# A nanobody against the addiction module toxin RelE

The starting design was a nanobody that lay against a helix of the bacterial toxin RelE and its neighbouring loops.

Target sequence: MPEKKPLEWSPRAQRNIESIRDYIAVDNPVAAQSVLGEIRRVAESLRNFPMMGHAGERVGTRELVLSKYPYTLIYRLTPKKIGIVAVTHQSRKYLS

Starting nanobody: EVQLVESGGGLVQAGGSLRLSCVASGIISSNYWMAWYRQPPGNERDWVATIFRSLTFYADSVKGRFTVSRDNAKNTLYLQMNSLEPEDTATYYCWDKARNIWGQGTLVTVSS

Here is the predicted structure of the unmutated complex.
């Protein structure tokens, strides 16, 4: 059986998904709910499939590209947990 | 009770292709997370691919070579395996996440 690890959302990741919701909802509140639902479902599935993402550009991170949307989940996989670090728009992933 | 039955395994040369099927006795609509795993001889079961709605995901070792798909009308999950390597030798299982059920497995042997 696949082992499940706890999944945690950082404060940054929480702010990211709220910003995504608010941005989309200006023009399409139904789409905003659908996109957030998909982001949350895919993130939760990392508990069963932690290797779905690829090795990230920052050391110790993995990146899961949502194939239908321009968003990437950035997460860390440790022996004890899965931490969602950020959810970024693909064109703005490295703004620092 | 839903049961999963894999088929399509066999002996194949390296570089060859196989298509595996997983037939469910119940509905496996797009809202079900379905996955393929494999167990090489003497090793643990390793994740291969996952499908949910229009989303597909692959282990790094199989990306670009394997394709997971689903035919909801037939309650069947597929794994198309191309460019097979001896390291792909394993018993392949399908898994329904929601019901936490596995098939019996189908053996794939890739000869060099």
């Amino acid at each position: 059986m696949p082992e499940k690890k706890p999944l945690e959302w950082s404060p940054r990741a929480q702010r990211n998904i709220e910003s995504i919701r608010d941005y989309i909802a200006v023009d399409n509140p139904v789409a905003a709910q659908s996109v957030l639902g998909e982001i949350r479902r895919v993130a939760e599935s990392l508990r069963n499939f932690p290797m779905m993402g690829h090795a990230g550009e920052r050391v110790g991170t993995r990146e899961l590209v949502l194939s239908k949307y321009p968003y990437t989940l950035i997460y860390r996989l440790t022996p004890k947990k899965i931490g969602i670090v950020a959810v970024t728009h693909q064109s703005r992933k490295y703004l620092s | 009770e839903v049961q999963l039955v894999e088929s399509g395994g066999g002996l194949v040369q390296a570089g060859g292709s196989l298509r595996l099927s997983c037939v469910a006795s119940g509905i496996i609509s797009s809202n079900y997370w379905m996955a393929w795993y494999r167990q090489p001889p003497g090793n643990e079961r390793d994740w291969v691919a996952t499908i949910f709605r229009s989303l597909t995901f692959y282990a790094d070792s199989v990306k670009g070579r394997f394709t997971v798909s689903r035919d909801n009308a037939k309650n069947t999950l597929y794994l198309q395996m191309n460019s097979l390597e001896p390291e792909d030798t394993a018993t392949y299982y399908c898994w329904d996440k929601a019901r936490n059920i596995w098939g019996q497995g189908t053996l794939v042997t890739v000869s060099s």

Residues are numbered sequentially along each chain, without an antibody numbering scheme. All structures and binding changes came from computation, not laboratory measurement.

RelE Phe49 sat among the nanobody's Trp33 and Ala35 (CDR1), Thr50 (CDR2), Trp95 (CDR3) and framework Tyr37 and Trp47. In CDR2, Phe57 rested on RelE Met52 and Leu64, Phe52 lay against RelE Arg41, and Arg53 formed a salt bridge with RelE Glu38. Each mutant was built from and compared with the best design so far, called the reference.

## Phe52Ile

When phenylalanine 52 was changed to isoleucine, the predicted verdict for binding was severe impairment. No reliable pose emerged. The ring had lain against RelE Arg41, and a smaller, branched side chain may have covered it poorly in these surroundings.

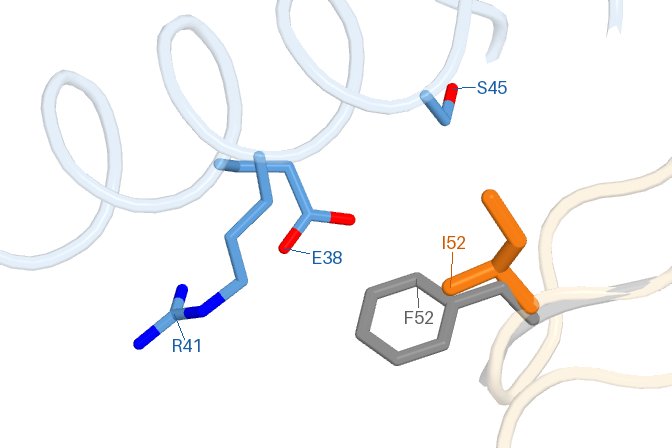
Phe52Ile laid onto the earlier pose near RelE Glu38, Arg41 and Ser45, with the old side chain gray, the new orange and target residues blue. Only one of the repeated predictions is pictured each time, with dashes for its possible hydrogen bonds; some don't hold up in repeat predictions, and the text doesn't count them.

## Trp33Gln, Phe52Asp, Phe57Ile

Changing tryptophan 33 to glutamine, phenylalanine 52 to aspartate and phenylalanine 57 to isoleucine was computed to be strongly unfavorable for binding. The mutant could not be placed confidently. It lacked the rings that had covered RelE Arg41, Val42, Phe49, Met52 and Leu64, though their separate importance was unresolved.

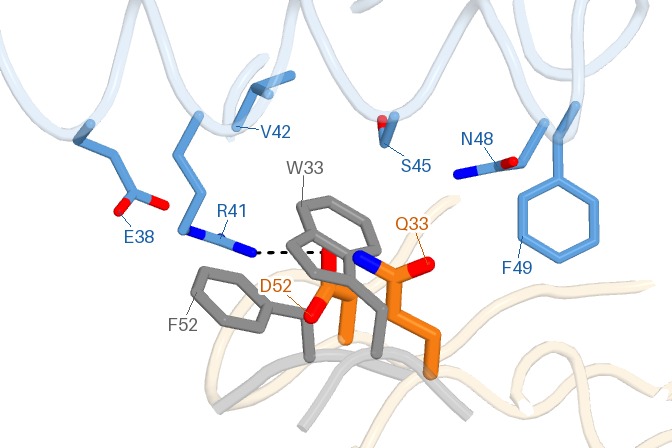
Trp33Gln and Phe52Asp near RelE Arg41, Val42 and Phe49.

## Thr50Ile, Phe57Gln, Asn100Gln

Threonine 50 to isoleucine, phenylalanine 57 to glutamine and asparagine 100 to glutamine together seemed, in prediction, to hurt binding badly. No dependable pose remained. Asn100 in CDR3 had only grazed RelE Met1, so likelier causes were crowding at RelE Phe49 or a polar amide facing RelE Met52 and Leu64.

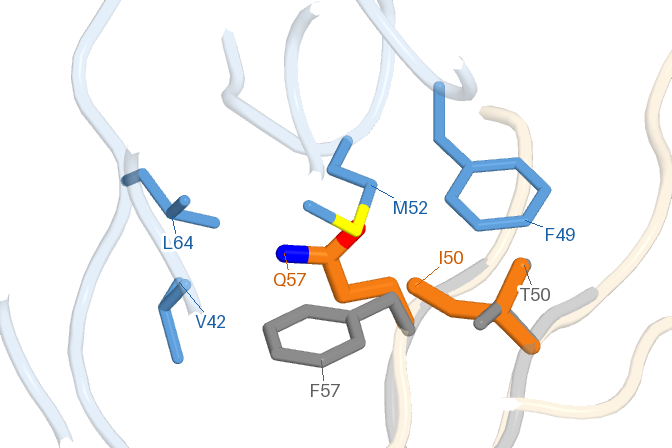
Phe57Gln and Thr50Ile laid onto the earlier pose near RelE Phe49, Met52 and Leu64.

## Trp33Phe

With tryptophan 33 changed to phenylalanine, predicted affinity was greatly diminished relative to the reference. The indole had spanned RelE Val42, Ser45 and Phe49. The smaller ring gave no trustworthy pose, suggesting that aromatic character alone was insufficient.

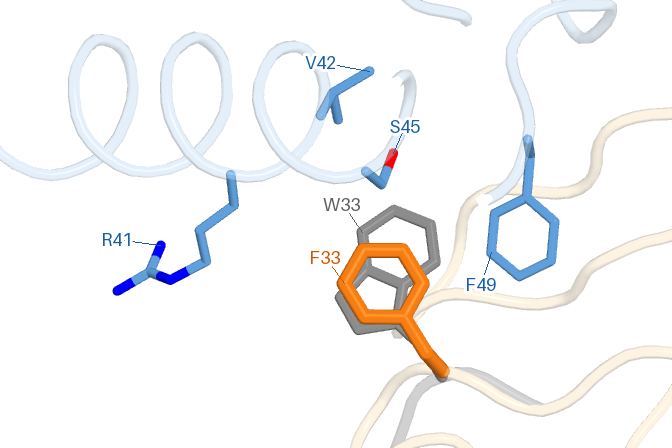
Trp33Phe laid onto the earlier pose near RelE Val42, Ser45 and Phe49.

## Trp33Glu, Thr50Pro, Phe52Ile

Binding was modelled for tryptophan 33 to glutamate, threonine 50 to proline and phenylalanine 52 to isoleucine, which together helped it. Glu33 traded the indole's packing for a hydrogen bond to RelE Ser45. Pro50 touched RelE Phe49 and Met52, while Ile52 reached beyond RelE Arg41 to Val42, Ser45 and Met52. The backbone of nanobody Ser54 gained a hydrogen bond to RelE Glu38, although Arg53 lost its salt bridge there.

Ile52 had fared badly alone, so its value depended on its neighbours; perhaps removing the indole let it settle against the helix. This mutant became the reference.

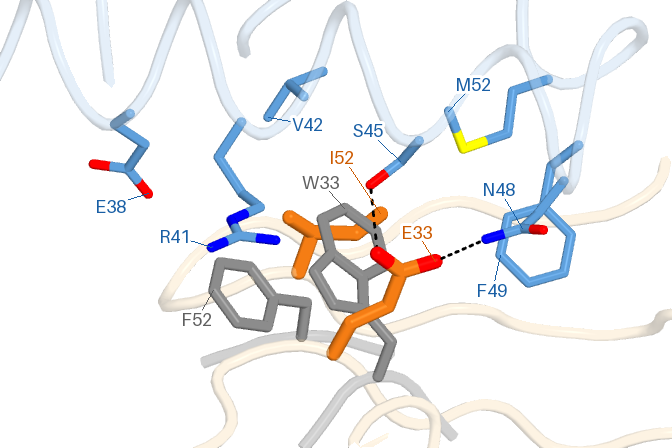
Trp33Glu and Phe52Ile near RelE Arg41, Val42, Ser45 and Met52.

## Phe57Leu

After phenylalanine 57 was changed to leucine, expected affinity was far lower, and the pose was uncertain. The ring had bridged RelE Val42, Met52 and Leu64. Since leucine is also hydrophobic, this patch probably required the ring's size or flat shape.

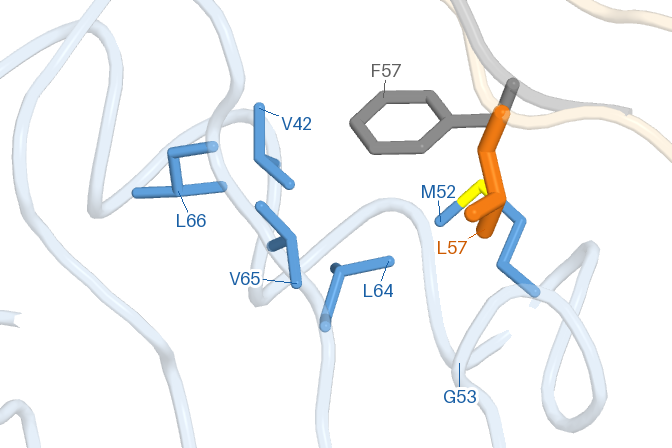
Phe57Leu laid onto the earlier pose near RelE Val42, Met52 and Leu64.

## Pro50Leu, Ile52Asp, Ser54Gln

On changing proline 50 to leucine, isoleucine 52 to aspartate and serine 54 to glutamine, the computed verdict was heavy impairment. No credible pose was found. Burying a carboxylate beside RelE Val42 and Met52 could have been costly, as could disturbing the hydrogen bonds from Ser54 to RelE Glu38 and Lys68.

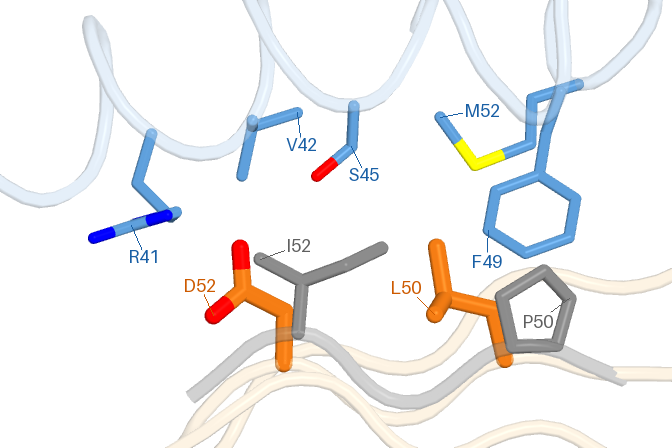
Ile52Asp and Pro50Leu laid onto the earlier pose near RelE Val42, Phe49 and Met52.

## Glu33Val, Pro50Glu, Ile52Arg

Glutamate 33 to valine, proline 50 to glutamate and isoleucine 52 to arginine were jointly predicted to be very unfavorable. The mutant had no well-defined placement. Valine could not keep the hydrogen bond to RelE Ser45, and charges now occupied positions that had faced the nonpolar RelE Phe49 and Met52.

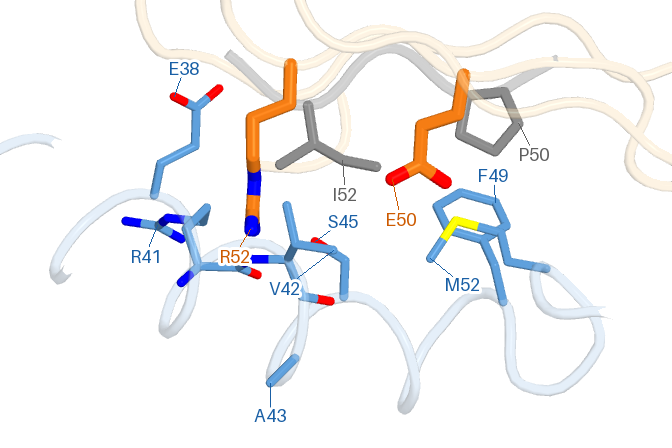
Ile52Arg and Pro50Glu laid onto the earlier pose near RelE Arg41, Phe49 and Met52.

## Ile52Leu, Ser54His, Phe57Trp

Isoleucine 52 to leucine, serine 54 to histidine and phenylalanine 57 to tryptophan appeared to hurt modelled binding severely. The pose became unreliable. Positions 52 and 57 had shared RelE Val42 and Met52, and reshaping both may have spoiled their fit, though His54 could also have contributed.

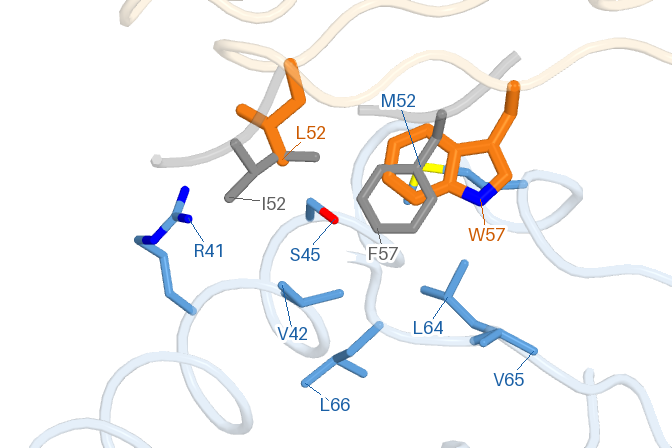
Phe57Trp and Ile52Leu near RelE Val42, Met52 and Leu64.

## Ile52Phe, Ser54Tyr, Lys97Phe

With isoleucine 52 changed to phenylalanine, serine 54 to tyrosine and lysine 97 to phenylalanine, computed affinity fell far below the reference. No convincing pose resulted. Lys97 in CDR3 had scarcely reached RelE Asn48, so lost isoleucine packing or altered hydrogen bonding at RelE Glu38 seemed the likelier explanation.

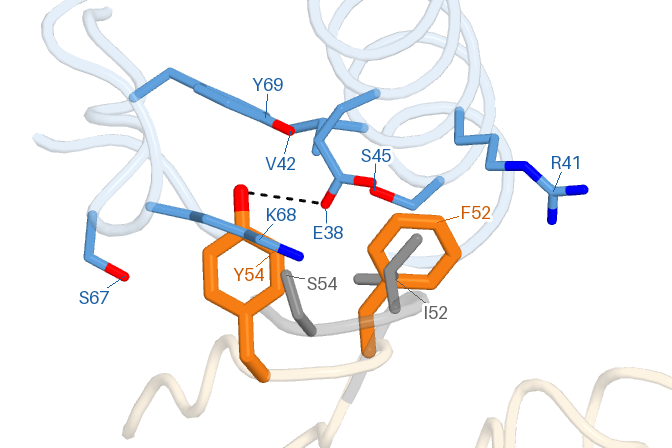
Ile52Phe and Ser54Tyr near RelE Glu38, Val42 and Lys68.

## Ala35Met, Leu55Gln, Phe57Ala

Binding was computed for alanine 35 to methionine, leucine 55 to glutamine and phenylalanine 57 to alanine, which hurt it greatly. Placement was again doubtful. Methionine may have crowded RelE Phe49, while the other substitutions withdrew hydrophobic cover from RelE Val42, Leu64 and Leu66.

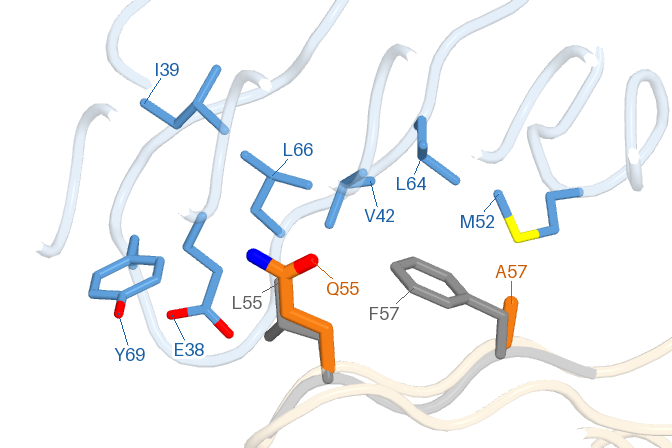
Leu55Gln and Phe57Ala laid onto the earlier pose near RelE Val42, Leu64 and Leu66.

## Leu55Phe

After leucine 55 was changed to phenylalanine, predicted affinity was about the same. The ring met the same RelE residues: Glu38, Val42, Leu66, Lys68 and Tyr69. Some neighbouring contacts slipped, including the backbone hydrogen bond from Ser54 to RelE Glu38. The site evidently had room for either side chain, and the reference was kept.

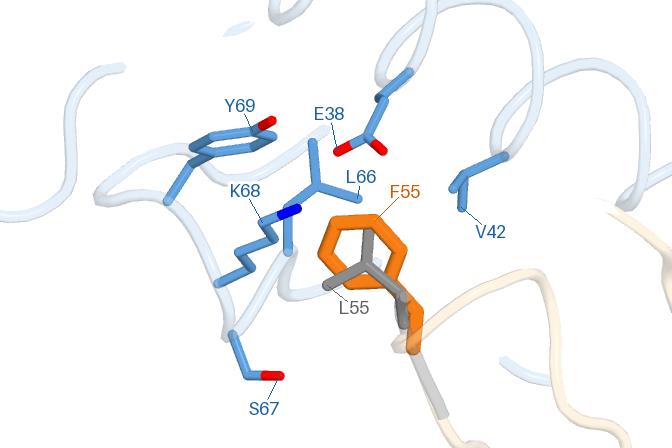
Leu55Phe near RelE Val42, Leu66 and Tyr69.

## Pro50Thr, Ser54Thr, Lys97Asn

When proline 50 was changed to threonine, serine 54 to threonine and lysine 97 to asparagine, the modelled verdict was impairment. The nanobody adopted a different pose, with Thr50 hydrogen-bonded to RelE Arg40, Thr54 to RelE Glu18 and Asn97 to the backbone of RelE Leu7. These bonds apparently did not make up for the original fit.

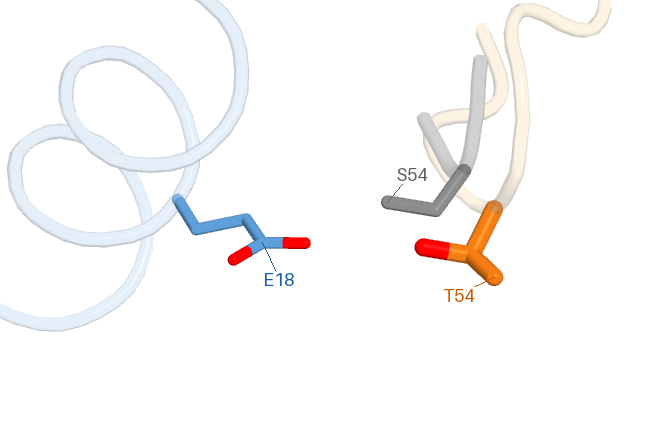
Ser54Thr near RelE Glu18, with the old binder laid onto the new pose.

## Pro50Ile, Arg53Ile, Phe57Leu

Proline 50 to isoleucine, arginine 53 to isoleucine and phenylalanine 57 to leucine were together expected to be highly unfavorable. No secure pose emerged. Leu57 had been enough to cause this alone, so little could be learned about Pro50 or the packing of Arg53 against RelE Glu38 and Arg41.

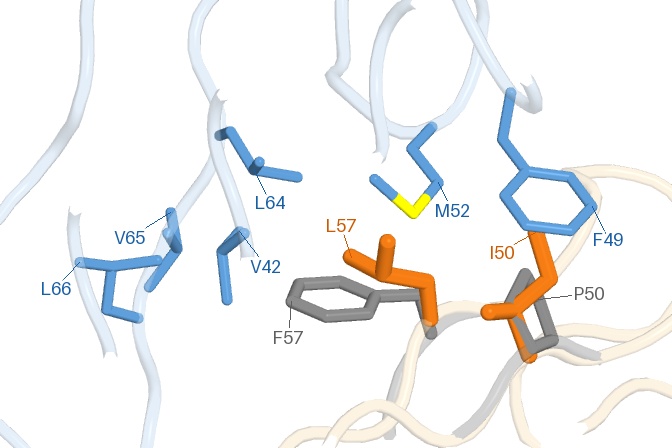
Phe57Leu and Pro50Ile laid onto the earlier pose near RelE Phe49, Met52 and Leu64.

## Ser54Arg, Leu55Phe, Lys97Asn

Serine 54 to arginine, leucine 55 to phenylalanine and lysine 97 to asparagine seemed, in prediction, to help binding. Arg54 replaced the serine's hydrogen bonds with a salt bridge to RelE Glu38 and a hydrogen bond to RelE Tyr69, and Arg53 regained its bridge to that glutamate. Phe55 kept the leucine's partners, and Asn97 hydrogen-bonded to RelE Asn48.

Because Phe55 alone had been neutral, the new polar contacts plausibly supplied the gain, though neither Arg54 nor Asn97 was tested separately. This mutant became the reference.

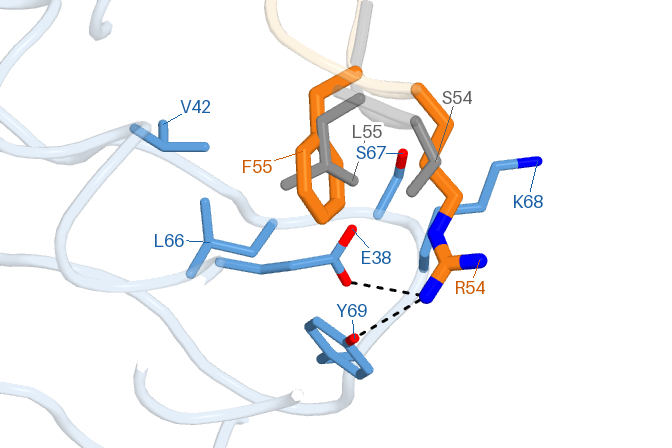
Leu55Phe and Ser54Arg near RelE Glu38, Leu66 and Tyr69.

## Asn31Gly, Ile52Leu, Phe55Asn

With asparagine 31 changed to glycine, isoleucine 52 to leucine and phenylalanine 55 to asparagine, expected affinity was diminished. Gly31 in CDR1 lost a faint contact with RelE Arg41, and Leu52 kept RelE Val42 and Ser45 but released Arg41 and Met52. Asn55 exchanged broad packing for hydrogen bonds to RelE Glu38 and Ser67, which probably could not repay the lost hydrophobic burial.

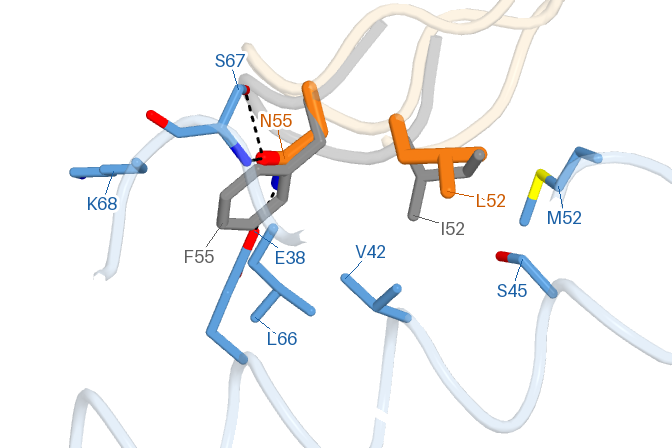
Phe55Asn and Ile52Leu near RelE Glu38, Val42 and Ser67.

## Glu33Trp

Binding was modelled for glutamate 33 to tryptophan, which hurt it sharply and left no reliable pose. In the reference, Glu33 had formed a salt bridge with RelE Arg41 and hydrogen bonds to RelE Ser45 and Asn48. The original indole could not reproduce that network and may have competed with Ile52 for space.

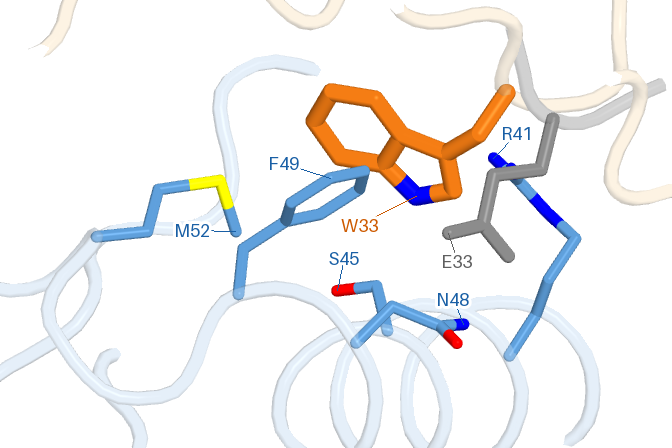
Glu33Trp near RelE Arg41, Ser45 and Asn48.

## Asn31Asp

After asparagine 31 was changed to aspartate, predicted affinity was higher. The amide had only brushed RelE Arg41, whereas the carboxylate packed against it and formed a salt bridge. With shape nearly unchanged, charge was the likely cause, outweighing the packing lost by Glu33 on RelE Phe49 and by Arg53 on RelE Glu38. This mutant became the reference.

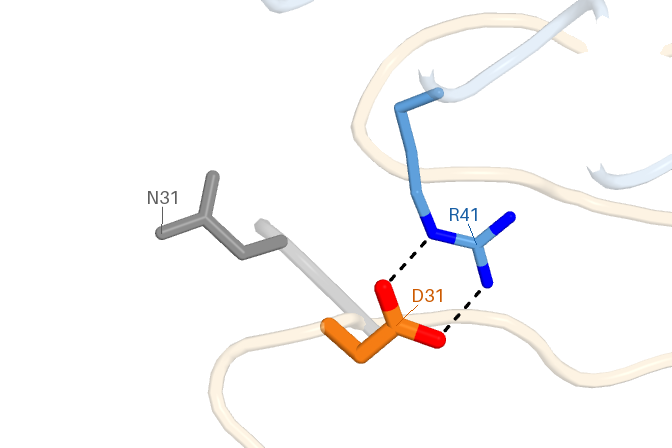
Asn31Asp beside RelE Arg41.

## Asp31Asn, Glu33Leu, Phe55Arg

On changing aspartate 31 to asparagine, glutamate 33 to leucine and phenylalanine 55 to arginine, the computed verdict was severe impairment. The mutant could not be positioned with confidence. It lacked the acidic partners of RelE Arg41 and brought a positive charge to the site lined by RelE Val42, Leu66 and Lys68.

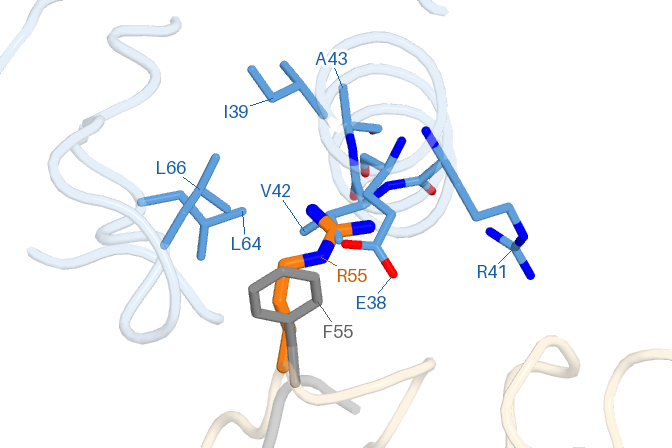
Phe55Arg laid onto the earlier pose near RelE Glu38, Val42 and Leu66.

## The resulting design

The best design was the Asn31Asp mutant, which also carried Glu33, Pro50, Ile52, Arg54, Phe55 and Asn97. Its interface was confidently modelled, and its predicted binding was far better than that of the start.

Final nanobody: EVQLVESGGGLVQAGGSLRLSCVASGIISSDYEMAWYRQPPGNERDWVAPIIRRFTFYADSVKGRFTVSRDNAKNTLYLQMNSLEPEDTATYYCWDNARNIWGQGTLVTVSS

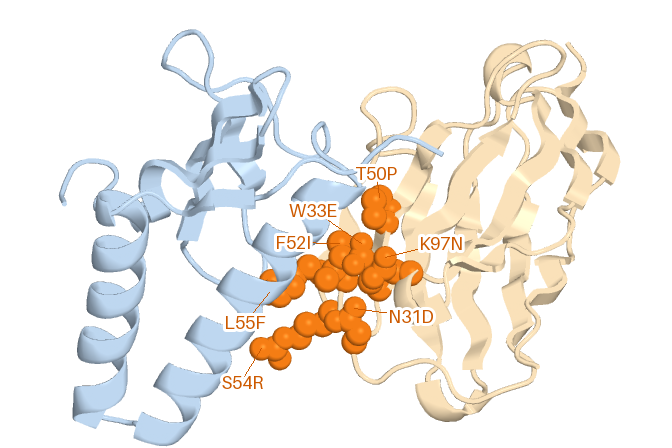
The final complex, with RelE pale blue, the nanobody pale orange and side chains differing from the start as orange spheres.

## What RelE wanted from a binder

The predictions favored a closely fitted hydrophobic centre. Nanobody Ile52 and Phe57 covered RelE Val42 and Met52, while leucine or phenylalanine at 55 reached RelE Leu66 and Tyr69. Compact Ala35 and Pro50 enclosed RelE Phe49 together with Tyr37, Trp47 and Trp95, aromatic residues that were never varied.

Around that centre they favored complementary polar groups: acids at 31 and 33 for RelE Arg41, arginine at 54 for RelE Glu38 and asparagine at 97 for RelE Asn48. The evidence was most direct for Asp31 and Glu33, each tested by a single substitution.

They disfavored every mutant that replaced Phe57 and, less certainly because substitutions came in groups, larger side chains at 35 or 50, charges at 52 and polar residues at 55. Positions 33, 50 and 52 were best treated as a unit, since Ile52 was favored alongside Glu33 and Pro50 but not beside Trp33.